The target was the chromosome partitioning protein ParA from Gammaproteobacteria, in a sequence that may represent a single domain. The site considered here was a largely helical surface, rich in acidic and amide side chains, with a small hydrophobic patch beside a loop. The binder was a nanobody (VHH).

Target sequence: MPEQQLRAQLEALQQTLDDPEFDLSAEERRSLEELANNLEARLLVSEANEESVADPSLADGINLLVEDFAERYPTLSATLRNVVQTLSNMGI

Starting nanobody sequence: QVQLQESGGGLVQPGGSLRLSCAASGFTFGPALESWVRQAPGEGREWVSTIVVSSDDTYYADSVKGRFTIARDNVKNTLYLLMDSLKSDDTAVYYCARLVHRRGRRIYWGQGTQVTVSS

Computed backbone of the complex, before any changes:
């Protein structure tokens, strides 16, 4: 369940990256793409090795993005906050 | 149009080494992740290794850690799997897979290359 939830959140993040209404800088786009890629890789590890996806450094990085987007894109910031919560529910 | 093609498989003795290659053609966009996945006869697919292209971070299944190395040549757009200390349990068809983030999440698969570890 938590892994399926995280995959759904990852797909939502990908859709945001494709949405032309989001005027993301090159750096912001790169950061979000890198987050998505790292989440995908860690889901693969979790599924294959039965290890937790959660990593404190990953959550810290996401929380910085939550703060960065809180004013301009509150819906994106909320999505990122939900990712952190889902990672916490899977156990750090 | 787009194509991934593996090569480098073959017959090898236990303890031997092989290098697999996966050449990409027809893509106009770069990958987000590239992976190796294997399938032994009568079994489901087993994830082997992944590289995150932007960071060069690498990940391995426990069954291959310390024996296999994933690498990428960005100029040639080619993915590699260096396999050392091969065991009979490594016998499988090895597929490369490419994940791209273009209009959603999409995964492309190669045709596969056979690796047989037999004495």
């Amino acid at each position: 369940m938590p892994e399926q939830q995280l995959r759904a959140q990852l797909e939502a993040l990908q859709q945001t990256l494709d949405d032309p209404e989001f005027d993301l800088s090159a750096e912001e786009r790169r950061s979000l793409e890198e987050l998505a890629n790292n989440l995908e890789a860690r889901l693969l590890v979790s599924e294959a090795n039965e290890e937790s996806v959660a990593d404190p450094s990953l959550a810290d990085g996401i929380n910085l993005l939550v703060e960065d987007f809180a004013e301009r894109y509150p819906t994106l910031s909320a999505t990122l906050r939900n990712v952190v919560q889902t990672l916490s529910n899977m156990g750090i | 149009q787009v194509q991934l093609q593996e090569s480098g498989g073959g017959l090898v003795q236990p303890g031997g080494s092989l290098r697999l290659s996966c050449a990409a053609s027809g893509f106009t966009f770069g990958p987000a992740l590239e992976s190796w996945v294997r399938q032994a006869p009568g079994e489901g697919r087993e994830w082997v290794s992944t590289i995150v292209v932007s960071s060069d971070d690498t990940y391995y299944a426990d069954s291959v850690k310390g024996r296999f190395t994933i690498a990428r040549d960005n100029v040639k757009n080619t993915l590699y799997l260096l396999m050392d200390s091969l065991k009979s349990d490594d016998t499988a068809v090895y597929y490369c897979a490419r994940l791209v983030h273009r209009r959603g999440r999409r995964i492309y698969w190669g045709q596969g290359t056979q690796v047989t570890v037999s004495s």

Residues were numbered sequentially along each chain, not by an antibody scheme. On the target, the site comprised Leu10, Gln14 and Asp18 in one helical stretch, a helical face from Arg30 to Ala48, and the loop residues Asn49 and Glu50. Every structure and every effect on binding was computed by a predictive model, and none was measured. Each step was made from, and compared with, the best design so far, termed the incumbent. The first incumbent was the starting nanobody, which could not be placed on the target with confidence.

The first step, Asp57Gly in CDR2, left predicted affinity about the same. The glycine made no consistent contact with the target, and nothing suggested that removing this acidic side chain mattered. The starting design remained the incumbent.

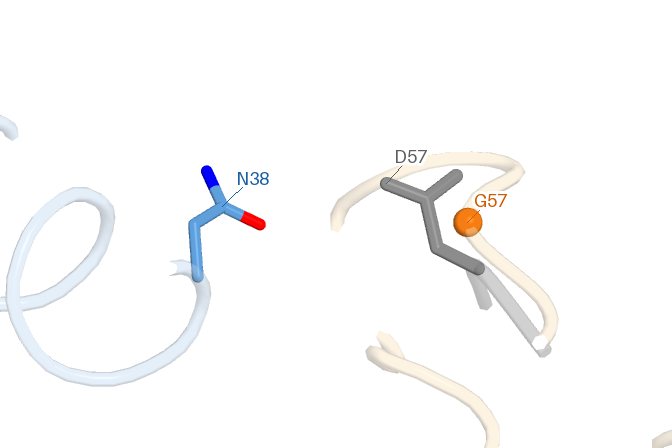
The Asp57Gly edit near target Asn38, with the old side chain in gray, the new residue in orange and the target in blue. Throughout, dashed lines are the polar contacts of just the one model drawn; the description keeps to bonds found in a majority of the models.

Tyr59Glu in CDR2 was next combined with His101Arg and Arg103Tyr in CDR3, giving a poorer predicted binder. Neither design had a reliable pose, so contacts could not explain the difference. Adding a carboxylate may have been unfavorable against an acidic target, but no single edit could be blamed, and all three were dropped.

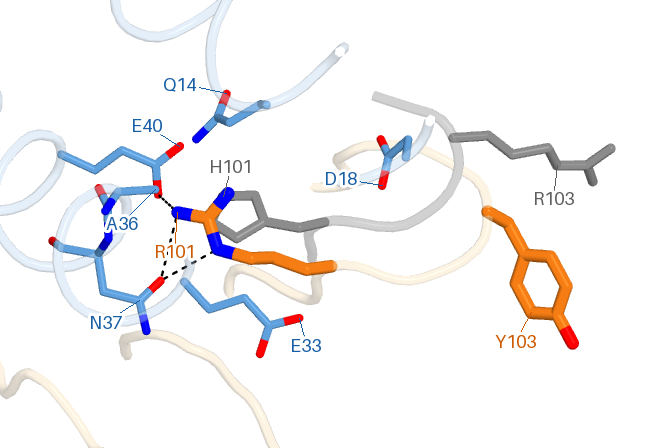
His101Arg and Arg103Tyr, shown with target Gln14, Asp18, Glu33, Ala36, Asn37 and Glu40.

The third step joined Gly30Ser and Ala32Ile in CDR1 to His101Arg, and the set was predicted to be harmful. Both CDR1 edits enlarged small residues, which could have altered the shape of the loop. With the placement still uncertain, this remained conjecture, and the incumbent was unchanged.

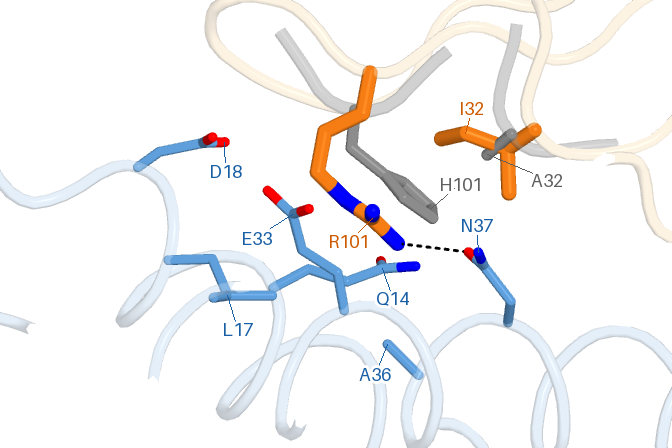
His101Arg and Ala32Ile, shown with target Gln14, Leu17, Asp18, Glu33, Ala36 and Asn37.

With Ser55Thr in CDR2, the nanobody was expected to be a stronger binder, and this variant became the incumbent. Threonine retained the hydroxyl group and added a methyl branch, but it formed no persistent contact with the target. The contacts therefore did not account for the gain, although an indirect effect on the loop was possible.

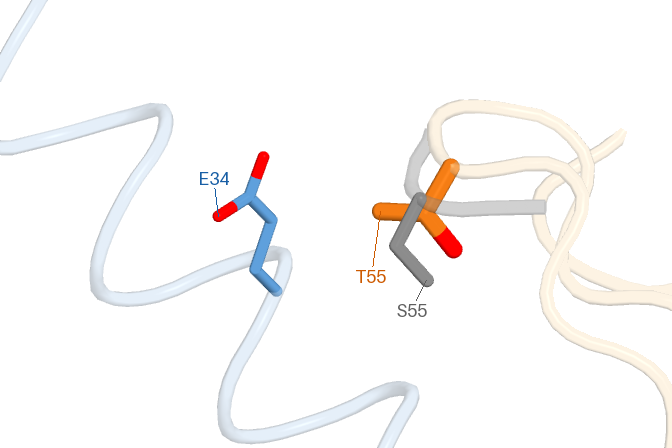
Ser55Thr, shown with target Glu34.

Ala32Gly, Ser54Phe and Gly104Ile, one edit in each CDR, together lowered predicted affinity sharply. In the incumbent, Ala32 had grazed target Asn37, Ser54 had lain just within reach of target Glu34, and the backbone of Gly104 had formed a hydrogen bond to target Asp18. The variant had no dependable pose and was discarded. Bulky hydrophobic groups at positions 54 and 104 may have fitted poorly beside these carboxylates, though the edits were not separated.

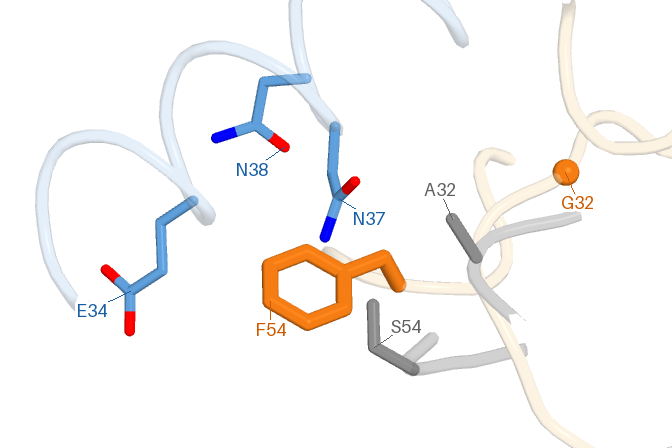
Ser54Phe and Ala32Gly, shown with target Glu34, Asn37 and Asn38.

The CDR1 edit Leu33Ile was predicted to stabilize the complex and was carried forward. Leucine had packed against target Asn37 and Glu40, and isoleucine did the same. Since the partners were unchanged, any explanation had to be subtler: branching closer to the backbone may have suited the helix surface or steadied the binder locally.

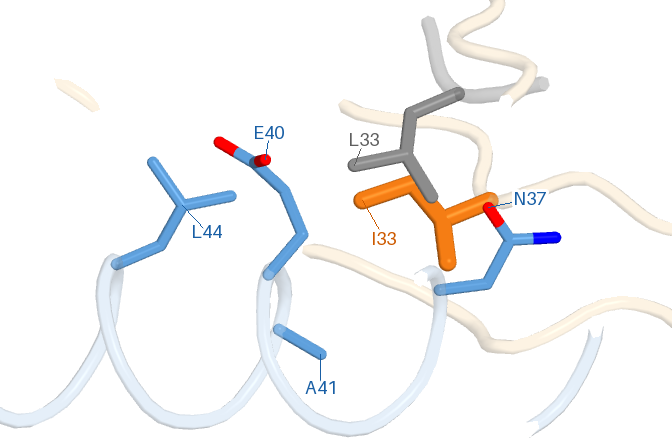
Leu33Ile, shown with target Asn37, Glu40, Ala41 and Leu44.

In CDR3, Leu99His made little difference to predicted binding. Histidine preserved the packing against target Glu40 and added a hydrogen bond to it. Elsewhere, binder His101 gained a hydrogen bond to target Asn37, binder Arg103 and Arg106 settled against target Asp18 and Gln14, respectively, and binder Arg105 was no longer near the like charge of target Arg7. However, His101 lost its packing on target Leu10, and Gly104 its backbone bond to target Asp18. These changes appeared to cancel, and the edit was not retained.

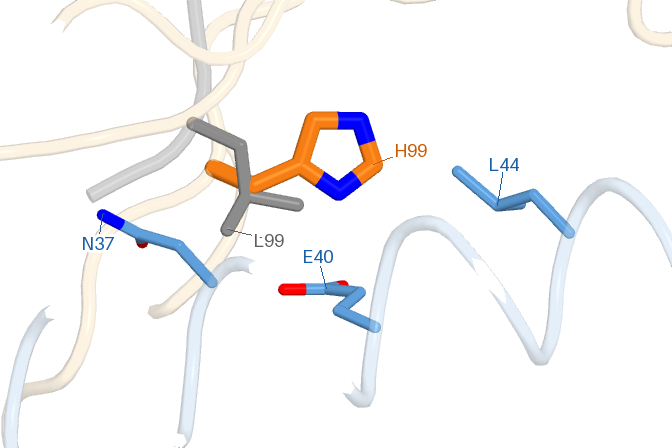
Leu99His, shown with target Asn37, Glu40 and Leu44.

Ile33Tyr produced a far poorer predicted binder. Isoleucine had rested against target Asn37 and Glu40, whereas the tyrosine variant could not be positioned reliably. A large aromatic ring probably exceeded the space between CDR1 and the helix, and isoleucine was kept.

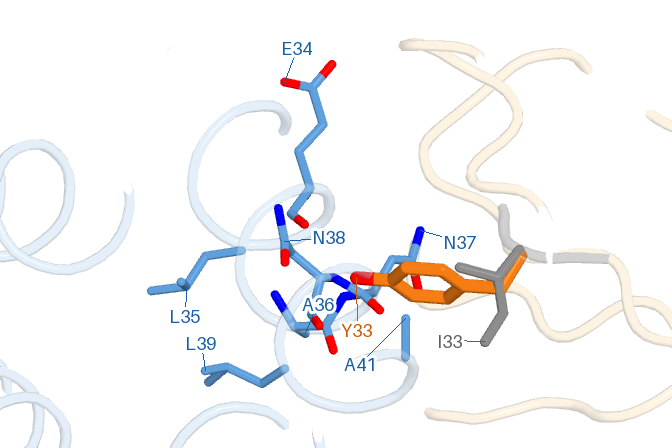
Ile33Tyr, with the variant laid onto the earlier pose beside target residues including Glu34, Asn37, Asn38 and Ala41.

Also in CDR1, Pro31Ile was predicted to destabilize the complex severely. Proline had packed against target Glu33 and Glu34 while its backbone accepted a hydrogen bond from target Asn37. Isoleucine kept no stable contact, and binder Tyr59 also lost its packing against target Arg42. The compact, rigid proline ring may have held the loop in a shape that matched the helix. The edit was rejected.

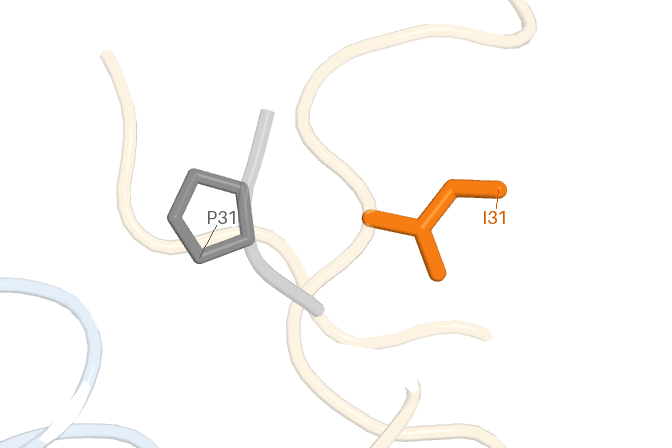
Pro31Ile, with the old binder laid onto the new pose and no target residue close enough to be drawn.

Predicted affinity after the CDR3 edit Val100Ile was much lower. Valine had made only a glancing contact with target Asn37, and isoleucine made no lasting one. So small a change in contacts did not explain so large a loss, though the extra carbon might have disturbed the packing of CDR3 itself. Valine stayed in place.

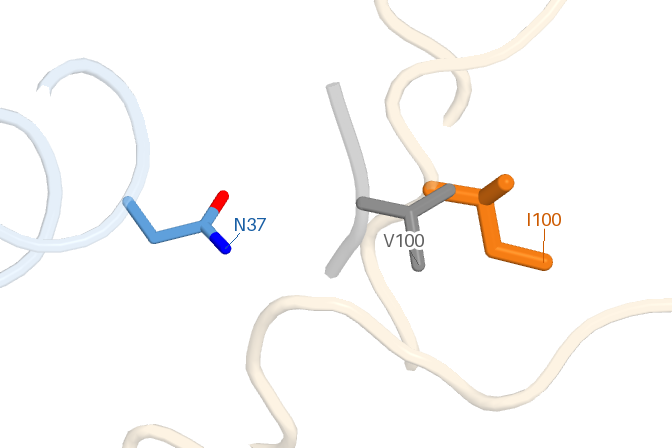
Val100Ile, shown with target Asn37.

The next step combined Ser35Thr in CDR1 with Leu99Ile and His101Arg in CDR3, yielding a better predicted binder and a new incumbent. Position 35 stayed in marginal contact with target Leu44, while position 99 went from packing against target Glu40 to merely brushing it and Asn37. His101 had packed against target Leu10, Gln14, Ala36 and Asn37, with hydrogen bonds to Gln14 and Glu40. Arginine gave up Leu10 but kept the other packing, bonded to Gln14 through both backbone and side chain, added a hydrogen bond to Asn37 and formed a salt bridge with Glu40. Binder Arg105 also came to rest against target Gln14 and was no longer close to target Arg7.

A long, positively charged hydrogen-bond donor plausibly suited this cluster of amides and a carboxylate. His101Arg was not tested alone, however, and it had been present in two earlier combinations that were predicted to be harmful.

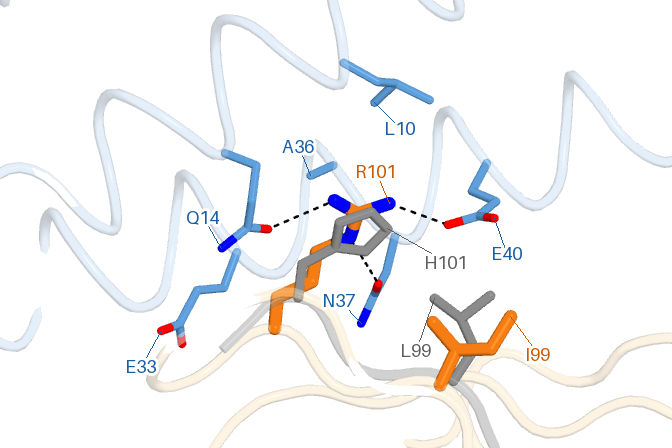
His101Arg and Leu99Ile, shown with target Leu10, Gln14, Glu33, Ala36, Asn37 and Glu40.

Thr55Ser, which restored the starting CDR2 residue, was predicted to be harmless. Neither side chain engaged the target consistently. The earlier advantage of threonine thus seemed to depend on the rest of the sequence, but serine offered no gain and the incumbent kept Thr55.

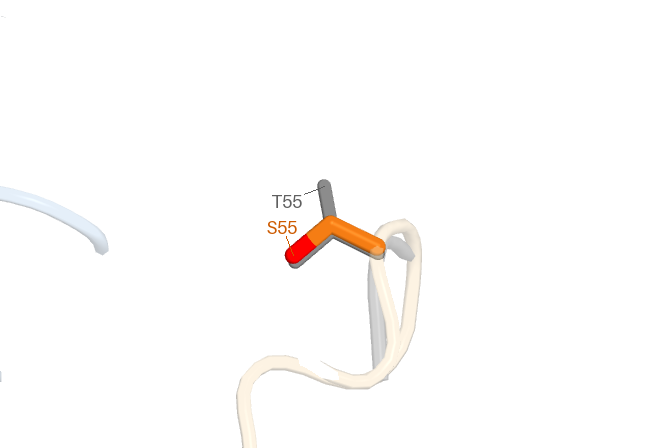
Thr55Ser, with no target residue near enough to be drawn.

Reverting position 99 through Ile99Leu left predicted affinity essentially unchanged. Leucine packed against target Glu40, where isoleucine had only skimmed Asn37 and Glu40, but binder Arg105 again approached the positive charge of target Arg7. Either aliphatic residue appeared acceptable, and Ile99 was retained.

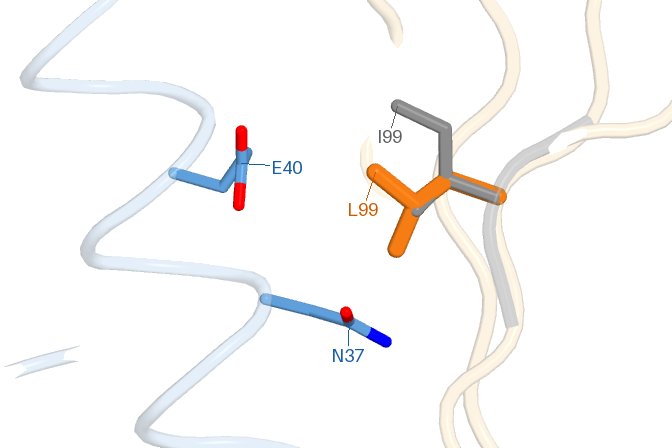
Ile99Leu, shown with target Asn37 and Glu40.

A variant carrying Ile33Phe and Thr35Ile in CDR1 and Gly104Tyr in CDR3 was expected to be a much weaker binder. The old residues had supplied packing against target Asn37 and Glu40, a light touch on Leu44 and a backbone hydrogen bond to Asp18, respectively. No credible pose remained, and the variant was set aside. The result agreed with the earlier losses involving an aromatic ring at position 33 or a bulky residue at 104, without showing which edit was responsible.

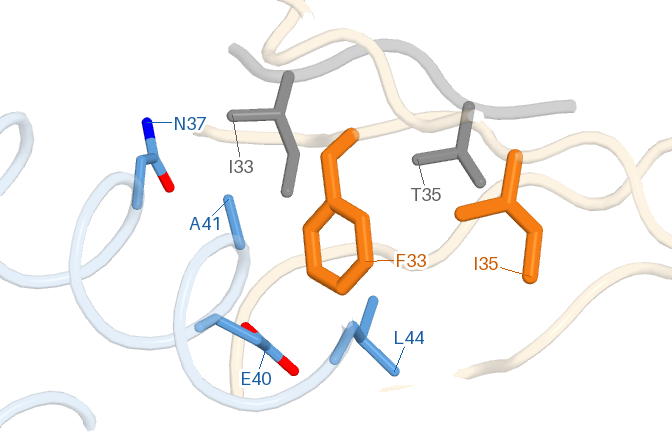
Ile33Phe and Thr35Ile, shown with target Asn37, Glu40, Ala41 and Leu44.

Ile33Leu, together with Arg102Gly and Arg103Gly in CDR3, gave a predicted binder comparable to the incumbent. Leucine maintained the packing on target Asn37 and Glu40 and extended it to Ala41, and binder Ile99 packed against Glu40 as well. Position 102 lost its salt bridge to target Glu33, while position 103 made only faint contacts before and after. Binder Arg101 lost its packing and backbone bond with target Gln14, and Gly104 its bond to target Asp18. The added packing may have offset these losses, or those contacts may have contributed little. None of the edits was adopted.

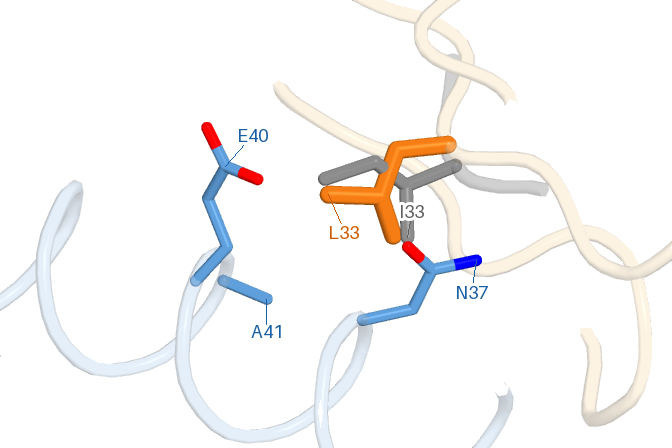
Ile33Leu, shown with target Asn37, Glu40 and Ala41.

The CDR1 reversion Thr35Ser was predicted to be neither helpful nor harmful. Both residues only just reached target Leu44, and Thr35 was kept. Because positions 35 and 99 could each be reverted without apparent cost, Arg101 was by inference the likeliest source of the gain when the three were edited together.

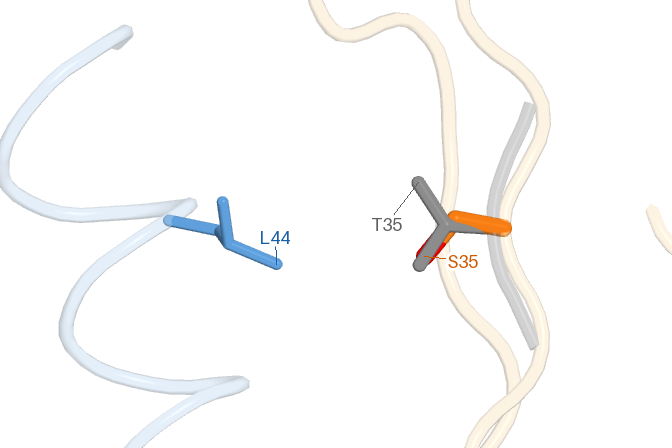
Thr35Ser, shown with target Leu44.

The same substitution in CDR2, Thr50Ser, lowered predicted affinity greatly. Threonine had lightly contacted target Ala41 and Leu44, and serine reached only Leu44. The missing methyl group may have helped fill the space over this hydrophobic patch or supported neighboring binder residues, although such slight contacts did not by themselves explain the size of the effect. The incumbent stood.

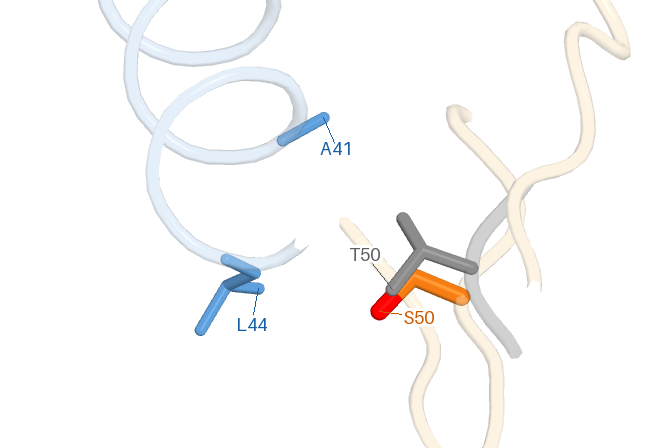
Thr50Ser, shown with target Ala41 and Leu44.

Pro31His, Ser54His and Arg101Asn, spread across the three CDRs, were predicted to be very harmful in combination. His31 kept the backbone bond to target Asn37 and the packing on Arg30 and Glu34, and gained a hydrogen bond to Glu34, but lost Glu33. Position 54 exchanged its hydrogen bond to target Glu34 for packing. Asn101 still bonded to target Gln14 and Asn37, yet lacked the Glu40 salt bridge, the backbone bond to Gln14 and the packing on Asn37. Although binder Ile99 gained packing on Glu40, Gly104 released target Asp18 and Arg105 drew near target Arg7. Losing the reach and charge of arginine or the rigidity of proline could each have contributed, and the variant was rejected.

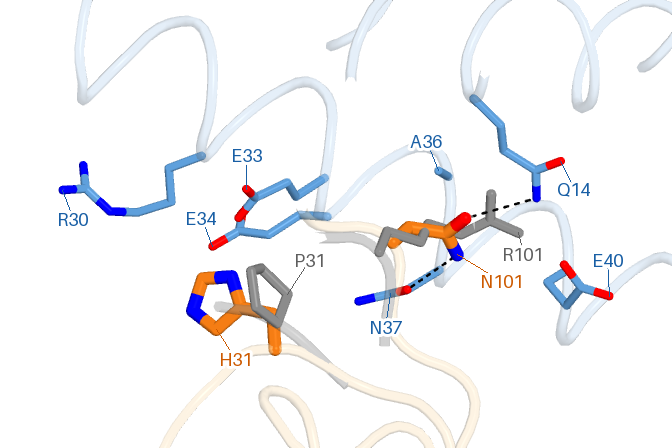
Arg101Asn and Pro31His, shown with target Gln14, Arg30, Glu33, Glu34, Ala36, Asn37 and Glu40.

With Ile33Ser in CDR1, the design was expected to be a far weaker binder. Isoleucine had packed against target Asn37 and Glu40, but the serine variant had no well-defined placement and was not kept. Serine was probably too small and polar to provide that packing. Taken with the tyrosine result, this suggested that the position needed an aliphatic side chain of intermediate size.

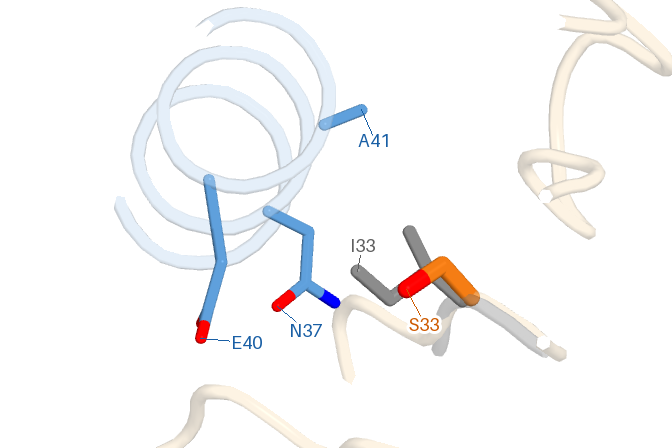
Ile33Ser, with the variant laid onto the earlier pose beside target Asn37, Glu40 and Ala41.

The best design overall was the incumbent from the eleventh step, which differed from the start by Leu33Ile, Ser35Thr, Ser55Thr, Leu99Ile and His101Arg. It was a far better predicted binder than the starting nanobody, and its interface was modelled with moderate confidence.

Final nanobody sequence: QVQLQESGGGLVQPGGSLRLSCAASGFTFGPAIETWVRQAPGEGREWVSTIVVSTDDTYYADSVKGRFTIARDNVKNTLYLLMDSLKSDDTAVYYCARIVRRRGRRIYWGQGTQVTVSS

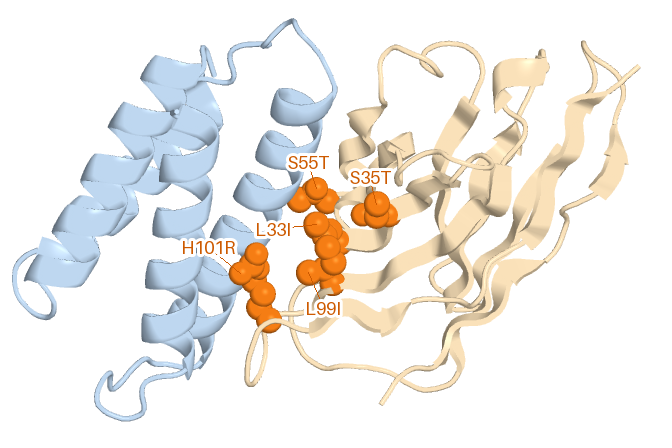
The whole final complex, with the target in pale blue, the binder in pale orange and the side chains that differ from the start as orange spheres.

Taken together, the predictions favored a binder that met the acidic and amide groups of the site with positive charge and hydrogen bonds from CDR3. Arginine at position 101 linked target Gln14, Asn37 and Glu40, supported by binder Arg105 against Gln14 and Glu40 and by the Gly104 backbone against Asp18. The salt bridge from binder Arg102 to target Glu33 appeared dispensable in the one combination that removed it. Along the helix, the preferred binder residues were proline at 31, a medium aliphatic residue at 33, preferably isoleucine, and threonine at 50, with Ser54 bonding to target Glu34. At the far end of the site, binder Trp47 covered target Leu44, Val45 and Ala48, Tyr59 lay against target Ala41, Arg42 and Val45, and framework Tyr60 and Asp62 bonded to target Asn49, although none of these was tested individually.

Binder positions 35, 55 and 99 tolerated conservative exchanges in the final background. The predictions disfavored aromatic or small polar residues at 33, replacement of Pro31, and even the small changes Thr50Ser and Val100Ile. Less certainly, because the evidence came from combined edits, they also argued against bulky residues at 54 and 104 and a short, neutral side chain at 101.